Mutating a helical minibinder against an Ostreococcus CBS domain-containing protein

The starting design was a 64-residue, three-helix minibinder that lay against a CBS domain-containing protein from Ostreococcus, mainly through its first two helices. All structures here were computed rather than measured, so every effect on binding is a prediction.

Target sequence: MVPTCRDFMTPARACITATTDDTIESVVHALAYDGVGCVCVLDAGKPVGVVTKADALEWWLEKLPMDCACGAVANKAVIQASPWMTRDEVSAVLMRNRVHHVAVTDRDGVFVGLVSAWDIAREVGRAYELPFWQEFFERVRQPRLRGSRPTRSSAPAA

Starting binder: SDFILLILEVINIMFVLGVTKKEADELGKQLLDAFDSAETDEEAEEKLKKVLDKAKKKAKKKQQ

This is the structural model for those sequences.
Amino acid sequence: MVPTCRDFMTPARACITATTDDTIESVVHALAYDGVGCVCVLDAGKPVGVVTKADALEWWLEKLPMDCACGAVANKAVIQASPWMTRDEVSAVLMRNRVHHVAVTDRDGVFVGLVSAWDIAREVGRAYELPFWQEFFERVRQPRLRGSRPTRSSAPAA
Amino acid sequence: SDFILLILEVINIMFVLGVTKKEADELGKQLLDAFDSAETDEEAEEKLKKVLDKAKKKAKKKQQ
């Protein structure tokens, strides 16, 4: 049986989320220090934005005040998936929309989890027993032994 | 920065072409070798993208 989002997603309680009233400073702090690839911004439990490290860099370049409410700047259409979408269906959604993350929402639009492109890739490596792919995905998550200053903008998402 | 989506695209194409498990994992070995040969994250990303672009072009020729 092909896995669905419920089988491999990060459940909402394990995600770092923000409300629309949270500051962009708090969102940047979560991205910098809490080991997450993105922050899902919620309005009454419904996703209104997914903020990545690239988005935070754009905020910095635009010199937005750090006390700006993240809801004011995170108003991009959120790509959503259902909990019962298959791995292959979500992969197609990610590629078609050119996004690295999709919010998983229930039938009422309430946020229940998050799927990254990296989650899909790791699931394929596990499901098809591809040991070199599995090792590769583990290797890219770790800091380089030689480098004391990795370039974070090019680092794989956690 | 979009190389993970390129990875997903290459994986999808390989399954459409019906490559063997061994052939699919050989690409995984090439990615691992490219990553391990690089000294910086910037070099690693460049090498990985080159491997994936080559695999994508090869797979697209077989789709024709």

Below, residues numbered up to 64 are the binder's, and all higher numbers are the target's. On helix 1, I4 rested against H100 and W118, L8 against M95 and A117, and F15 against V124 and Y128. Helix 2 covered the target's aromatic F132, W133 and F136 with L27, L31, L32 and F35. Salt bridges joined K21 to E129, D36 to R139 and D41 to R144. This design was the initial running best.

The first mutant, L to V at position 5 and E to D at position 9, was a far poorer predicted binder. Either side chain at position 5 only grazed H100, and neither acid at position 9 had a steady partner. D25 lost its contact with L130, but the contacts hardly explained so large a drop.

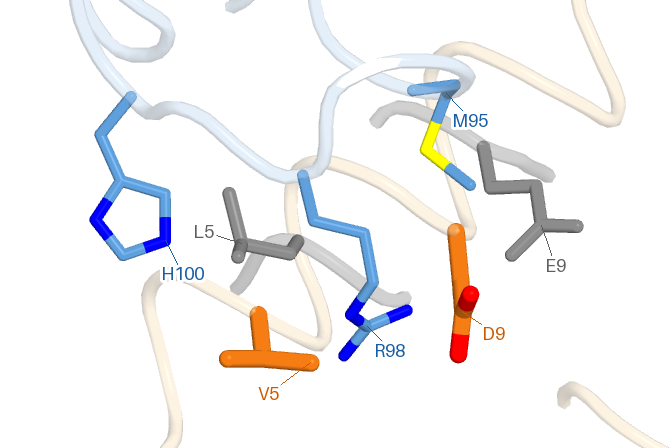
L to V at position 5 and E to D at position 9, with the old binder laid onto the new pose, old side chains gray, new ones orange, and target M95, R98 and H100 blue. Dashes in these pictures mark polar contacts in a single prediction; the text goes by what most predictions agree on, which may be fewer bonds.

With E to M at position 9, F to V at position 15 and D to Q at position 41, predicted binding was much weaker. The mutant could not be placed reliably. Removing the ring against V124 and Y128, or the charge paired with R144, may have contributed.

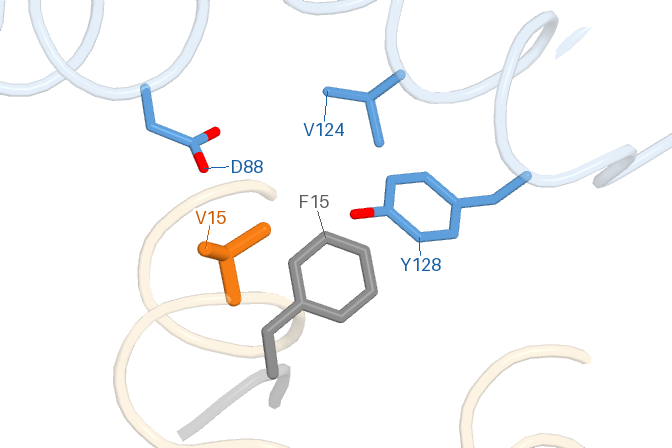
F to V at position 15 near target D88, V124 and Y128, with the mutant laid onto the earlier pose.

Combining I to V at position 4, A to N at position 24 and F to I at position 35 made the modelled interface deteriorate sharply. The pose became uncertain. F35 had spanned F136, R139, V140 and R144, a surface that the smaller isoleucine probably could not cover, although the other mutations also altered contact residues.

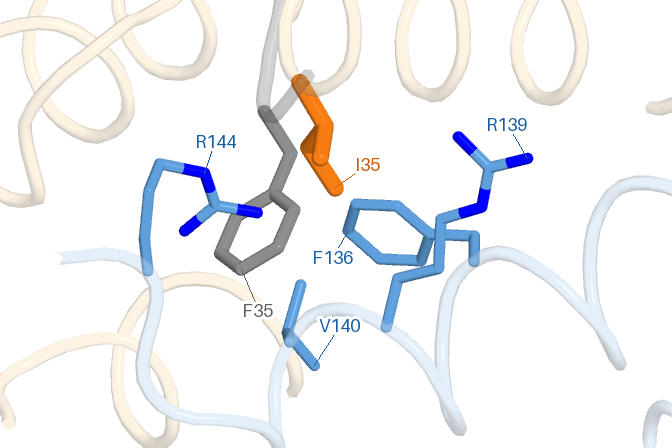
F to I at position 35 beside target F136, R139, V140 and R144.

L to Q at position 5 with F to Y at position 35 gave a far poorer predicted binder, again without a dependable pose. Tyrosine keeps the ring but adds a hydroxyl, which might be costly to bury near F136 and V140. Its effect could not be separated from that of Q5.

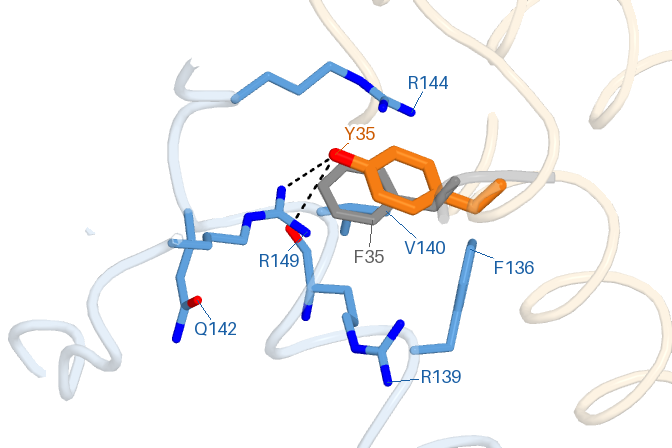
F to Y at position 35 among target F136, R139, V140 and R144.

After N to H at position 12 and D to N at position 41, the modelled interface improved. H12 lay against M95 as the asparagine had, perhaps offering the methionine a broader face. On helix 3, N41 exchanged the R144 salt bridge for contact with P143, which F3 now also reached. Both mutations entered the running best.

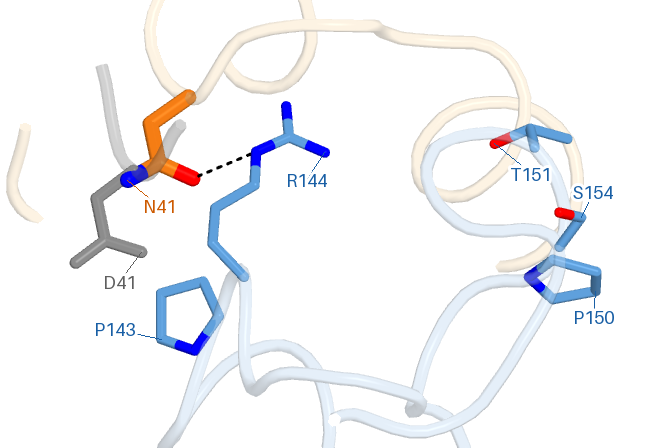
D to N at position 41 near target P143 and R144.

A to I at position 24 and N to E at position 41 weakened predicted binding. Where A24 had touched Y128, I24 met L130 and W133, with a backbone hydrogen bond to the latter. Residue 41 moved from P143 to R144. The whole binder shifted, bringing L5 onto L94, R98 and H100 but taking F3 off P143 and I7 off A117 and W118, apparently an unfavorable trade.

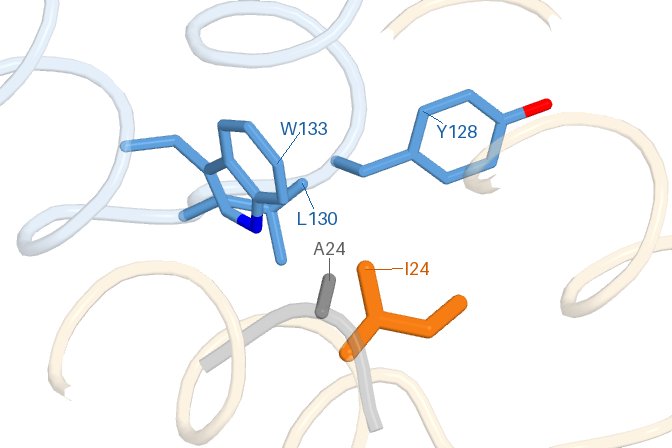
A to I at position 24 with target Y128, L130 and W133.

The mutant carrying I to Y at position 11 and A to E at position 44 had much weaker predicted binding. Its placement was unresolved. I11 had nestled against S91, A117 and I120, whereas A44 had no lasting contact, so crowding by the tyrosine was a plausible cause.

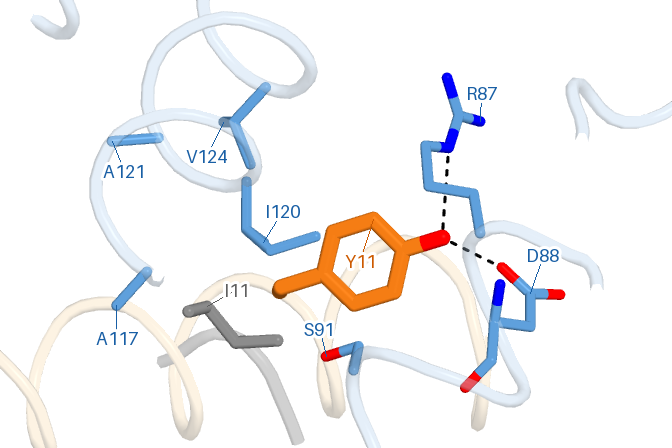
I to Y at position 11 facing target S91, A117 and I120.

On changing I to V at position 4 and L to W at position 8, the modelled interface deteriorated greatly. No trustworthy pose emerged. Valine offered less surface to H100, A117 and W118, and tryptophan may have been too bulky for the leucine's place beside L94 and M95.

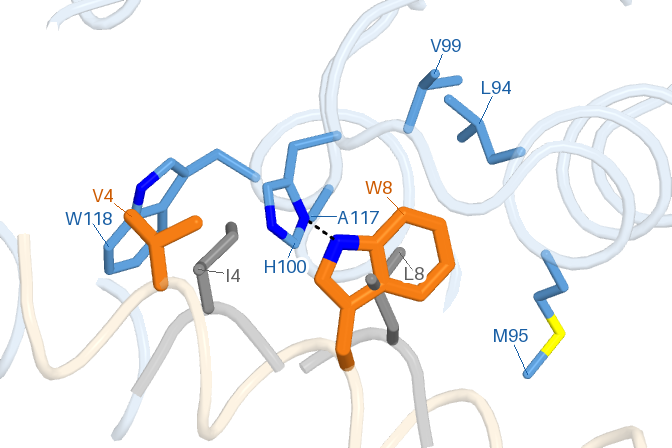
L to W at position 8 and I to V at position 4 near target L94, M95, H100 and W118.

F to M at position 3 and E to Y at position 39 produced a better predicted binder. M3 kept the contact with V140 and let go of P143. In the loop after helix 2, E39 had brushed only R144, while Y39 also skimmed G147, S148 and R149. F35 gained contact with R144, N41 hydrogen-bonded to that arginine's backbone, and K21 settled against E129, so the benefit may have been indirect. This mutant became the running best.

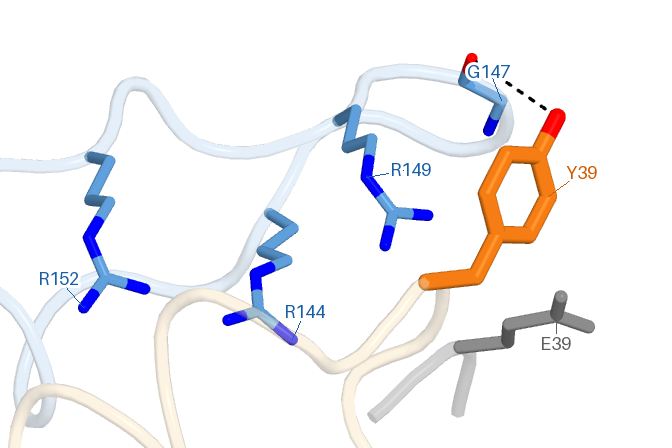
E to Y at position 39 beside target R144, G147 and R149.

With L to Q at position 5 and Y to E at position 39, predicted binding became far weaker. Q5 turned a glancing contact with H100 into a hydrogen bond, but E39 held nothing steadily. I4 and I7 left A117, and F15 left Y128. The new polar bond apparently did not make up for the lost packing.

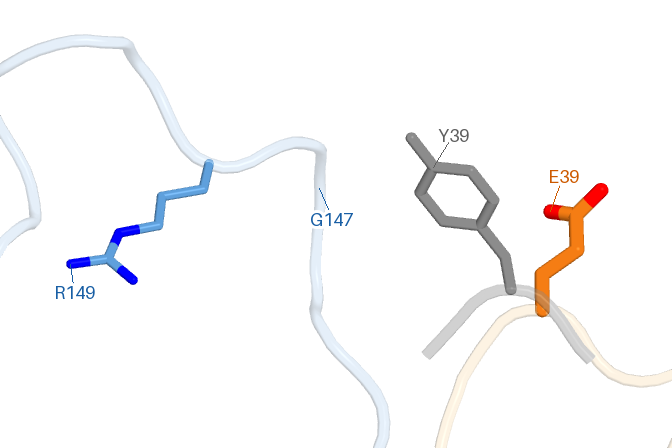
Y to E at position 39 near target G147 and R149.

I to A at position 11, D to Y at position 25 and D to S at position 36 together made a much poorer predicted binder. Y25 added F132 to the existing L130 contact. However, A11 scarcely reached S91 and I120, S36 could not keep the R139 salt bridge, and F15 lost I120 and Y128. Alanine probably underfilled the site that tyrosine may have crowded.

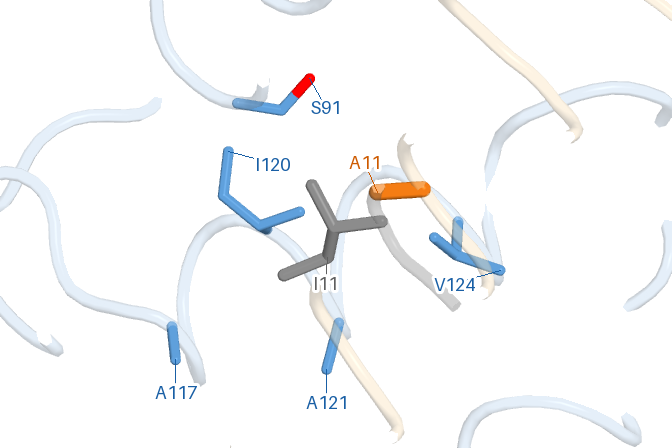
I to A at position 11 opposite target S91, A117, I120 and V124.

Following G to F at position 18, K to R at position 21 and L to F at position 27, the modelled interface deteriorated severely, leaving the pose in doubt. G18 had sat in a loop close to Y128, K21 had paired with E129, and L27 had leaned on W133. Each replacement added bulk, and the loop may also have needed glycine's flexibility.

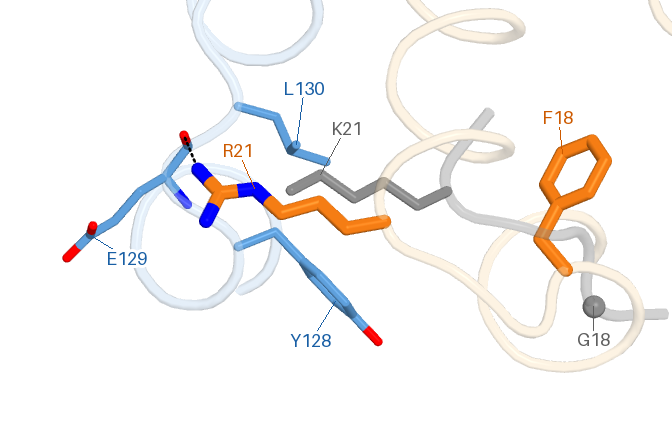
K to R at position 21 and G to F at position 18 with target Y128, E129 and L130.

L to E at position 32 plus Y to E at position 39 led to weaker predicted binding. E32 formed a salt bridge with R139 in place of the leucine's contacts with F132 and F136. The light contacts of Y39 vanished, along with a backbone hydrogen bond between T40 and R144. Either mutation could have been responsible.

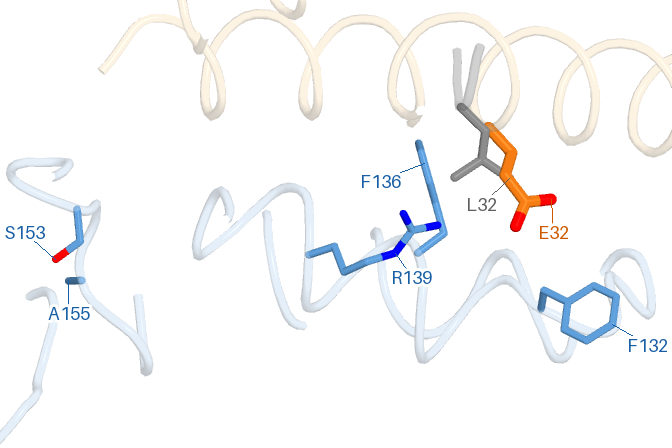
L to E at position 32 beside target F132, F136 and R139.

A mutant with I to E at position 7, F to Y at position 15 and Y to R at position 39 was a far poorer predicted binder, with no reliable placement. I7 had occupied a nonpolar patch of A117, W118 and F137, where burying a charge would probably be costly. The added hydroxyl might also have disturbed the seat of F15 around I120, V124 and Y128, and nearby target arginines might have repelled R39.

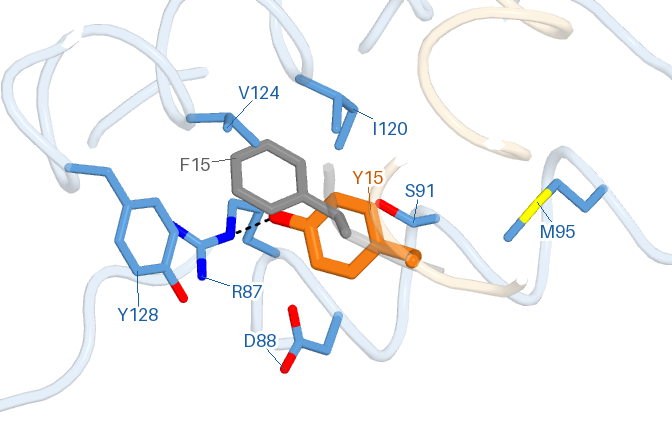
F to Y at position 15 among target R87, D88, I120, V124 and Y128.

L to I at position 8, L to E at position 32 and D to E at position 36 strengthened predicted binding. L8 had touched L94, M95, H100 and A117, whereas I8 fitted against S91, A117 and I120. Helix 1 rearranged its contacts: I4 gained F137 and V140 and L5 gained R98, while I4 and I7 left A117. This time E32 retained F132 and F136 while pairing with R139, and E36 preserved its own position's bridge to that arginine. Glutamate's methylene groups can lie on aromatic rings while its tip reaches a charge, which may have suited this site, though no single mutation could be credited. All three joined the running best.

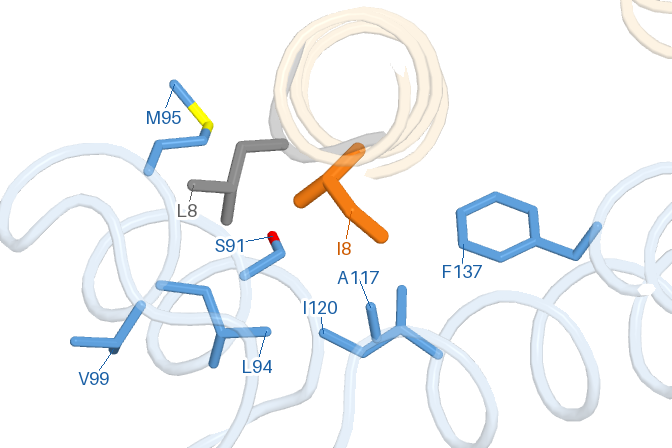
L to I at position 8 near target S91, M95, A117 and I120.

With L to Q at position 5, D to S at position 25 and N to D at position 41, the modelled interface deteriorated markedly. D41 added a salt bridge and a backbone hydrogen bond to the R144 contact. Yet Q5 lost R98 and only grazed H100, S25 loosened from L130, and I4 left F137 and V140. Polar gains again seemed unable to offset lost packing.

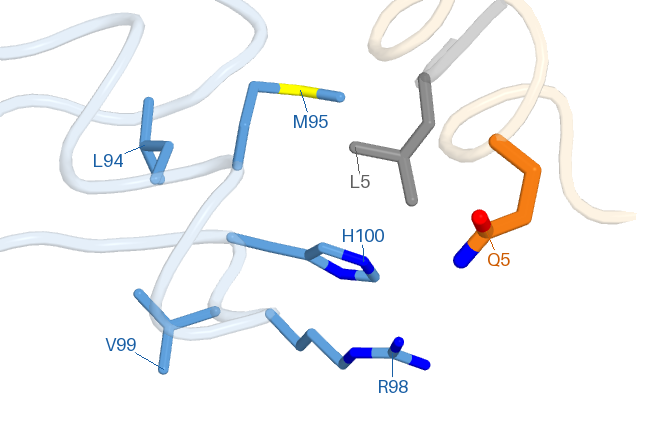
L to Q at position 5 beside target R98 and H100.

I to V at position 8 and K to E at position 21 left predicted binding far weaker and the pose undetermined. Valine offered less bulk to S91, A117 and I120. K21 had rested on L130, and an acid there might have been repelled by the neighboring E129.

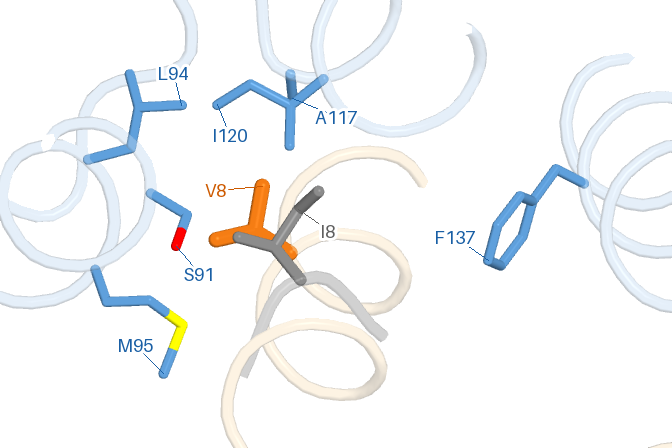
I to V at position 8 facing target S91, A117 and I120.

The overall best design carried M3, I8, H12, E32, E36, Y39 and N41. It was a far better predicted binder than the start, with a confidently modelled interface.

Final binder: SDMILLIIEVIHIMFVLGVTKKEADELGKQLEDAFESAYTNEEAEEKLKKVLDKAKKKAKKKQQ

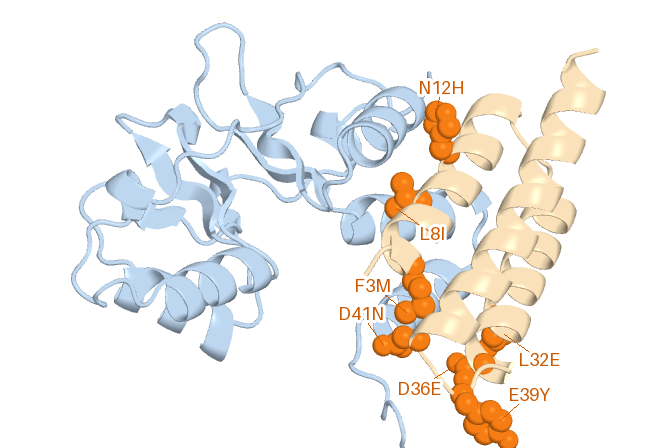
The final complex, with the target pale blue, the binder pale orange and side chains that differ from the start as orange spheres.

For this target, the predictions favored a helix of medium-sized hydrophobic side chains: I4 and L5 by H100, I7 by F136 and V140, and I8 and I11 around I120. Further along, they favored H12, which hydrogen-bonded to S91 and the D88 backbone, and F15 against V124. On helix 2, the preferred arrangement put L31 and F35 on the nonpolar surface around F136, with glutamates at positions 32 and 36 pairing with R139. Y39 by R149 and a neutral N41 by R144 completed the edge. Since mutations always came in groups, these individual preferences remained inferences. The predictions disfavored mutants that shrank or greatly enlarged residues 8 and 11, made residues 5 or 7 polar, replaced F15, F35 or Y39, or gained a polar bond at the expense of hydrophobic packing.